# A helical minibinder against a bacterial GNAT family N-acetyltransferase

The target is a bacterial N-acetyltransferase of the GNAT family, whose members typically transfer an acetyl group from acetyl-CoA to an amine. The site is made of loops that mix prolines and aromatic rings with charged side chains.

Target sequence: MICEIRPTPPDDPVAEDLIAELSAALDDPRQPVASRHGYSVARLVAERVAFFVAWCDGAPAGCAGLARAADYGEVKRMYVRPAFRRRGVAQALLGELAAQARAAALPRLRLETGIWQPEAIALYERAGFSRIGPFGPYREDPFSVYFERPL

Starting design, an 85-residue minibinder: GRDRRDRRRRDRRRLLEEIFSILFNILYLVYQAFMDLLERAEESGSISSETARYVRTNFKAMMLALMEQFDRMFESLMRSASRDQ

All structures and outcomes here are computed, and none rests on a binding measurement.

Two binder helices meet the target's loops around Pro29, Trp116 and Glu140. The first contributes binder residues such as Phe24, Tyr28 and Gln32, and the second such as Lys60, Met67 and Phe74. Each candidate makes one replacement in the running best, initially the starting design, and is compared with it.

## The target's Glu140 and Pro29

In terms of predicted binding, K60G is neither a gain nor a loss relative to the running best. Binder Lys60 forms a salt bridge with target Glu140, whereas glycine makes no lasting contact. Elsewhere, binder Tyr28 now rests against target Ser35, and binder Asp36 pairs with target Arg139. Either the original bridge is worth little or these contacts may offset its loss. The replacement is not kept.

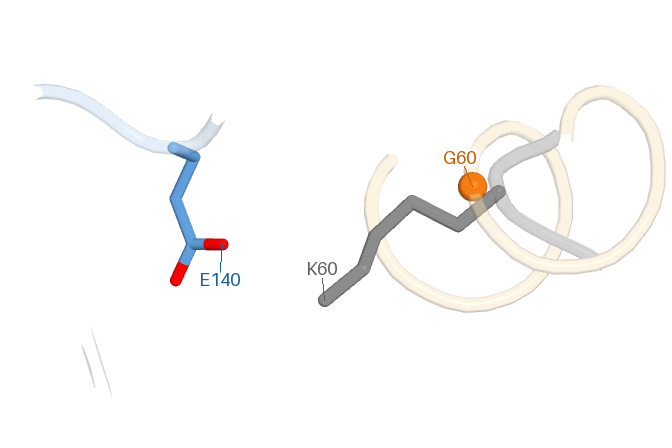
K60G beside target Glu140, with the old side chain in gray, the new residue in orange and the target in blue. Only one of the repeated predictions is pictured each time, with dashes for its possible hydrogen bonds; the description keeps to bonds found in a majority of the models.

With F74W in place, modelled binding is about the same as for the running best. Both phenylalanine and tryptophan at this second-helix position lie against target Pro29 and Arg30. An aromatic face suits a proline ring and the flat end of an arginine, but the larger indole finds no additional partner. The binder retains Phe74.

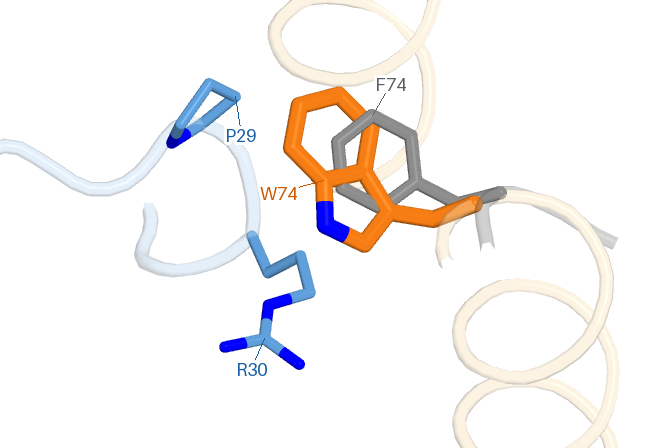
F74W with target Pro29 and Arg30.

With K60P, predicted binding suffers. The salt bridge to target Glu140 disappears, although binder Tyr28 gains contact with target Ser35 and binder Met67 with target Trp116. Glycine gives up the same bridge without penalty, so the likelier cause is proline itself, which lacks a backbone amide hydrogen and may distort the second helix. The candidate is set aside.

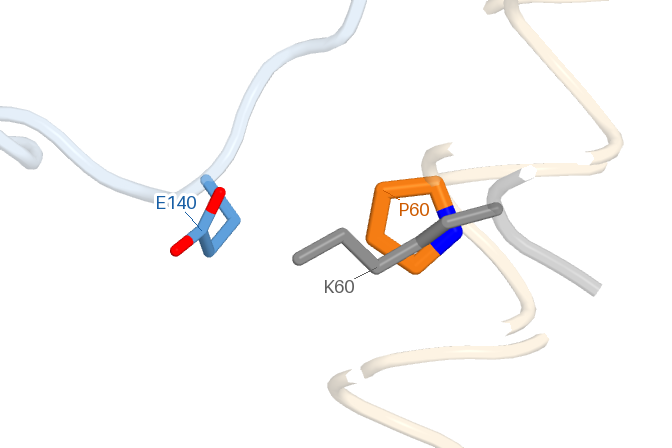
K60P with target Glu140.

Versus the running best, S21Y is predicted to bind far worse. Binder Ser21, on the first helix, sits against target Pro29; tyrosine keeps that contact and also reaches target Val33. The contacts alone do not explain the loss. One possibility is that the bulky ring hinders the helix from settling against the loop. Ser21 stays in the binder.

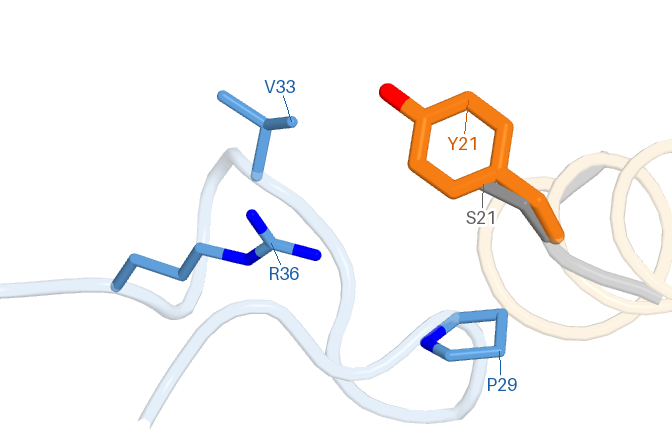
S21Y with target Pro29, Val33 and Arg36.

## The target's arginines and the interface margin

Within the binder, Q32R increases the predicted affinity for the target. Gln32, on the binder's first helix, hydrogen-bonds to the backbone of target Glu140. Arginine preserves this bond and also lies along target Arg139, despite their like charges, while binder Asp36 gains a salt bridge to that same residue. The nearby acid may ease the repulsion, but its bridge also appears with K60G without a net benefit, so the source of the gain is uncertain. Q32R is carried forward.

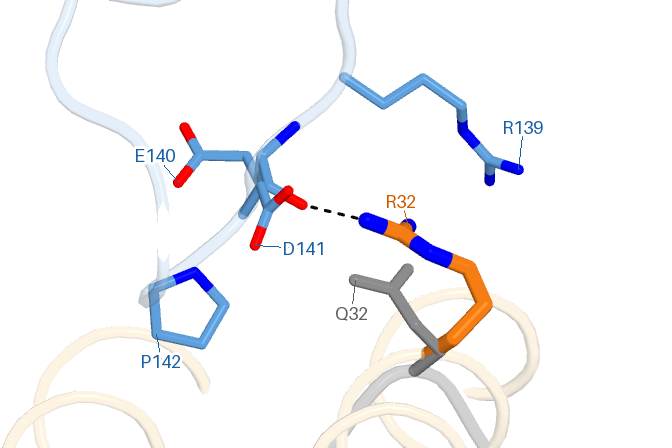
Q32R with target Arg139, Glu140, Asp141 and Pro142.

Candidate R14K gives parity in predicted affinity. Neither arginine nor lysine at this first-helix position holds a contact with the target, and the positive charge is conserved, so the interface has little to respond to. The running best is unchanged.

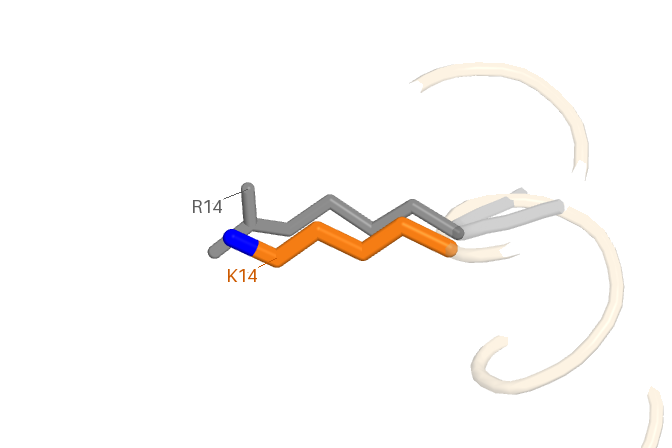
R14K, with no target residue near enough to be drawn.

In terms of computed binding, D71S is an improvement over the running best. Binder Asp71, on the second helix, forms a salt bridge with target Arg30 and touches target Trp116. Serine keeps both partners, now hydrogen-bonding to the arginine, and binder Met67 extends to target Ile115. A small neutral hydroxyl plausibly suits a position beside tryptophan better than a carboxylate, which is costly to strip of water. D71S joins Q32R in the running best.

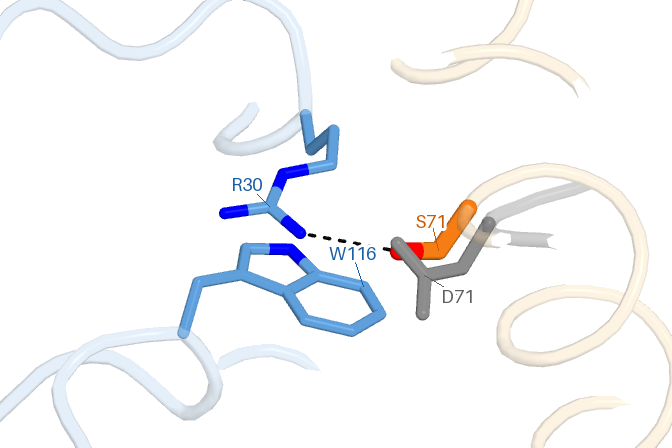
D71S with target Arg30 and Trp116.

## The target loop from Pro29 to Ala34

With E17N in place, expected binding is about the same as for the running best. Binder Glu17, on the first helix, leans on target Pro29, and the shorter, neutral asparagine does likewise. This contact does not appear to depend on a negative charge. The replacement is not adopted.

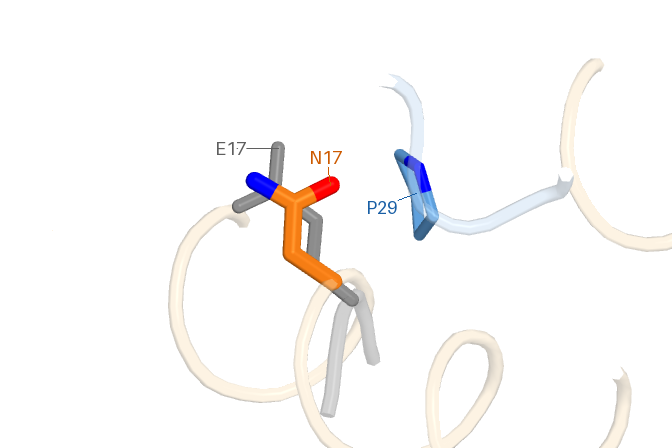
E17N with target Pro29.

For F74I, modelled binding weakens. Binder Phe74 covers both target Pro29 and Arg30, whereas isoleucine reaches only the arginine. Since tryptophan keeps both contacts and matches phenylalanine, the position seems to need a broad ring spanning the two residues, and hydrophobic character alone is probably not enough. The binder keeps Phe74.

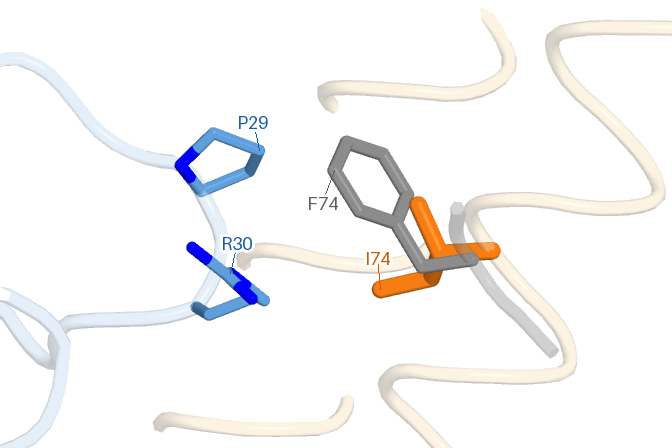
F74I with target Pro29 and Arg30.

Versus the running best, N25Q is predicted to bind equally well. Binder Asn25, on the first helix, touches target Pro32 and hydrogen-bonds to the backbone of target Val33. Glutamine, one methylene longer, keeps the proline contact but loses the bond. That bond may contribute little overall, perhaps because water can satisfy the same groups. The running best stands.

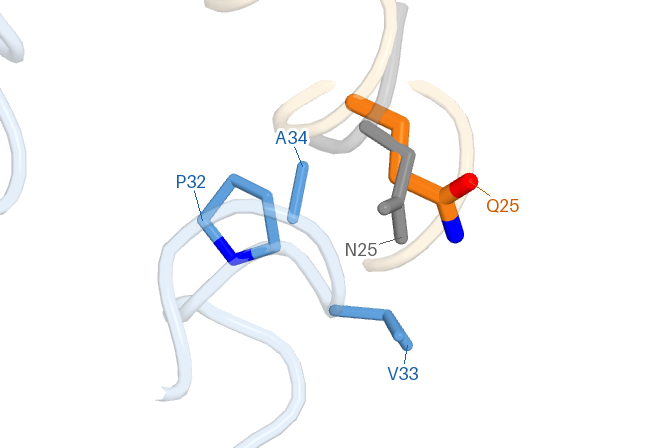
N25Q with target Pro32, Val33 and Ala34.

## The nonpolar patch around target Pro142 and Phe143

Within the binder, L64V leaves the computed affinity essentially unaltered. In the running best, Leu64 of the second helix only grazes target Ile115 and Pro142. Valine brushes the proline alone, and binder Met67 loses its contact with target Ile115. These appear to be minor parts of the packing. The replacement is not retained.

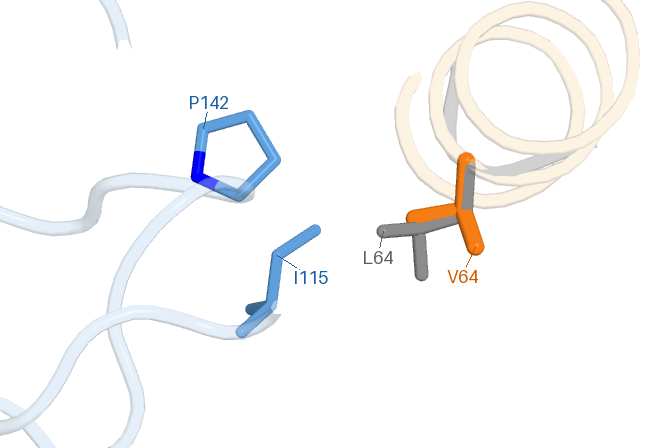
L64V with target Ile115 and Pro142.

Candidate M67I comes out level in predicted affinity. Binder Met67 lies against target Ile115, Trp116, Pro142 and Phe143, and the shorter, branched isoleucine keeps all but Ile115. Either nonpolar side chain seems adequate here. Together with L64V, this suggests that reaching target Ile115 is not the main reason for the gain from D71S. Methionine remains.

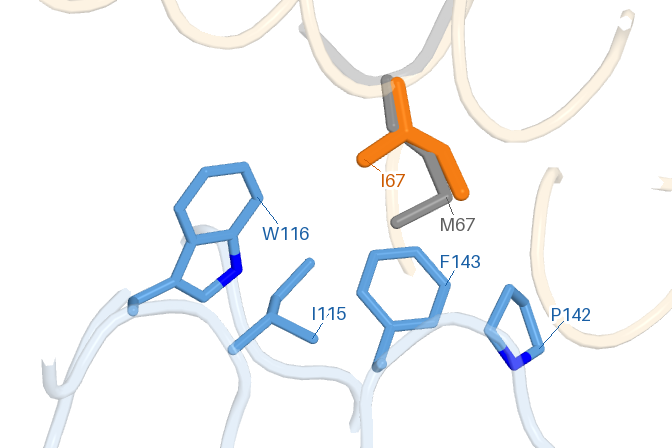
M67I with target Ile115, Trp116, Pro142 and Phe143.

In terms of predicted binding, F24L is a large step backward from the running best. Binder Phe24, on the first helix, links two target loops by contacting Arg30 and Phe143. Leucine touches both and adds target Pro32, but the surrounding contacts rearrange. Binder Glu17 and Ser21 leave target Pro29, which binder Phe20 now meets, and binder Tyr31 no longer rests on target Glu140. Binder Tyr28 gains a contact with target Ser35 and a hydrogen bond to target Asp141.

Changes so widely spread suggest that the flat ring sets how the whole helix sits, and the added contacts do not make up for its removal. The binder retains Phe24.

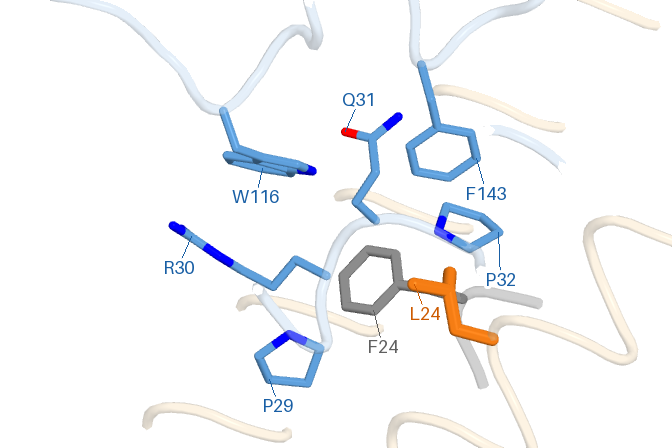
F24L with target Pro29, Arg30, Gln31, Pro32, Trp116 and Phe143.

## The target's Arg139 to Pro142 stretch and its Pro29 edge

With R32V in place, modelled binding is about the same as for the running best. Binder Arg32 hydrogen-bonds to the backbone of target Glu140 and sits near the like charge of target Arg139. Valine has no persistent target contact, and the bridge from binder Asp36 to target Arg139 also goes. Relief of repulsion may balance these losses, but the contacts do not establish why valine matches arginine when arginine surpasses glutamine. Arg32 stays in the binder.

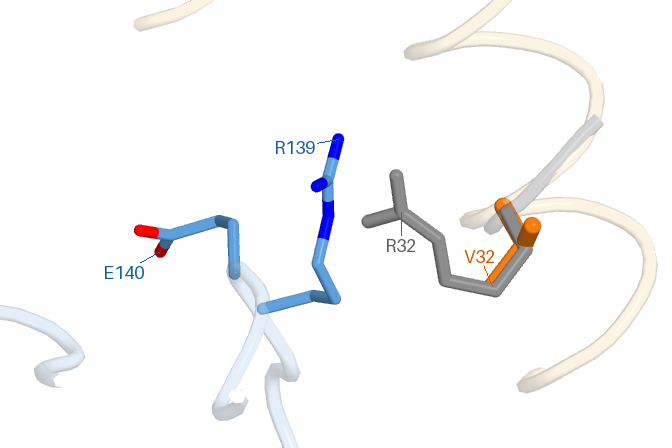
R32V with target Arg139 and Glu140.

With K60F, predicted binding improves. The salt bridge from binder Lys60 to target Glu140 gives way to a ring lying across target Glu140, Asp141 and Pro142, and binder Tyr31 gains a hydrogen bond to the backbone of target Glu140. This agrees with the glycine candidate, in which the bridge is dispensable. Phenylalanine probably helps by covering the loop surface, as neither glycine nor proline does, while remaining compatible with a helix. K60F is carried forward.

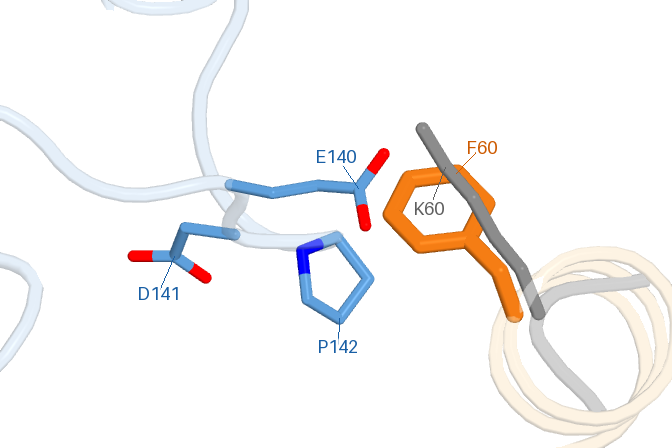
K60F with target Glu140, Asp141 and Pro142.

Versus the running best, which now includes K60F, E17N is again expected to bind equally well. Binder Glu17 rests against target Pro29, while asparagine this time only skims it. Loosening the contact has no evident cost, which suggests a peripheral role. The replacement is not kept.

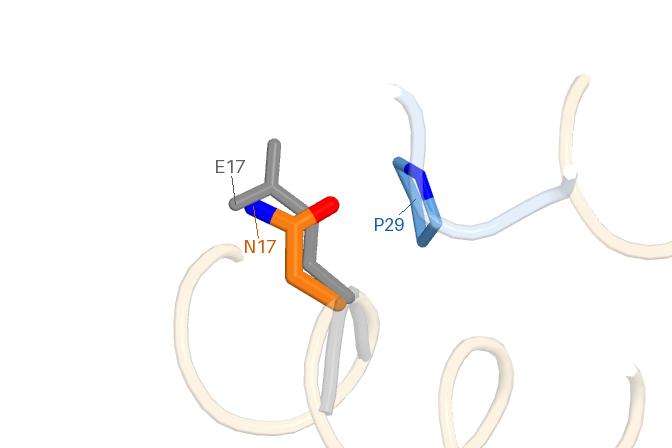
E17N beside target Pro29.

## The interface as a whole

The best design overall combines Q32R, D71S and K60F. It is predicted to bind far better than the starting design, and its interface is modelled with confidence.

Final sequence: GRDRRDRRRRDRRRLLEEIFSILFNILYLVYRAFMDLLERAEESGSISSETARYVRTNFFAMMLALMEQFSRMFESLMRSASRDQ

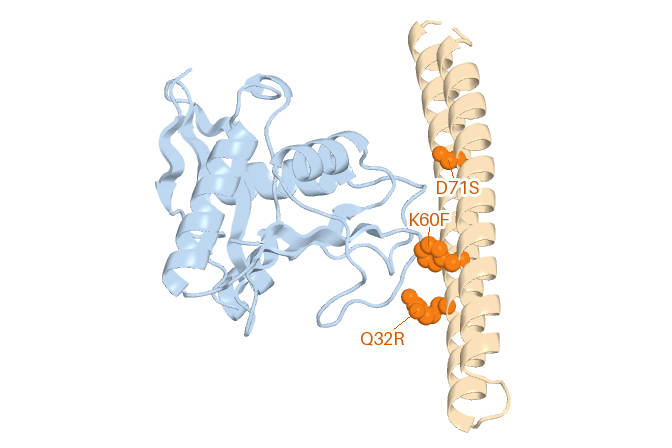
The final complex, with the target in pale blue, the binder in pale orange and the side chains that differ from the start as orange spheres.

The predictions favor aromatic rings laid against this target's loops: binder Phe24 against target Arg30 and Phe143, phenylalanine or tryptophan at binder position 74 over target Pro29 and Arg30, and binder Phe60 across target Glu140 to Pro142. Methionine or isoleucine at binder position 67 serves the nonpolar patch. Binder Tyr28 and Tyr31 add further ring contacts, although no candidate tests them.

Among polar residues, the predictions prefer small, neutral serine to aspartate at binder position 71, beside target Arg30 and Trp116. At binder position 32 they prefer arginine to glutamine, with valine doing about as well as arginine. In the final model, binder Asp36 and Glu39 pair with target Arg139, and binder Glu75 with target Arg30, but these acids are never replaced and their worth is unknown. Binder positions 14, 17, 25 and 64 tolerate the modest replacements tried.

The predictions argue against trading the binder's rings for leucine at position 24 or isoleucine at 74, putting a bulky tyrosine in place of the small Ser21, or introducing proline into the helix at 60. The largest predicted losses come from binder positions 21 and 24, where the first helix meets the target loop bearing Pro29 and Arg30.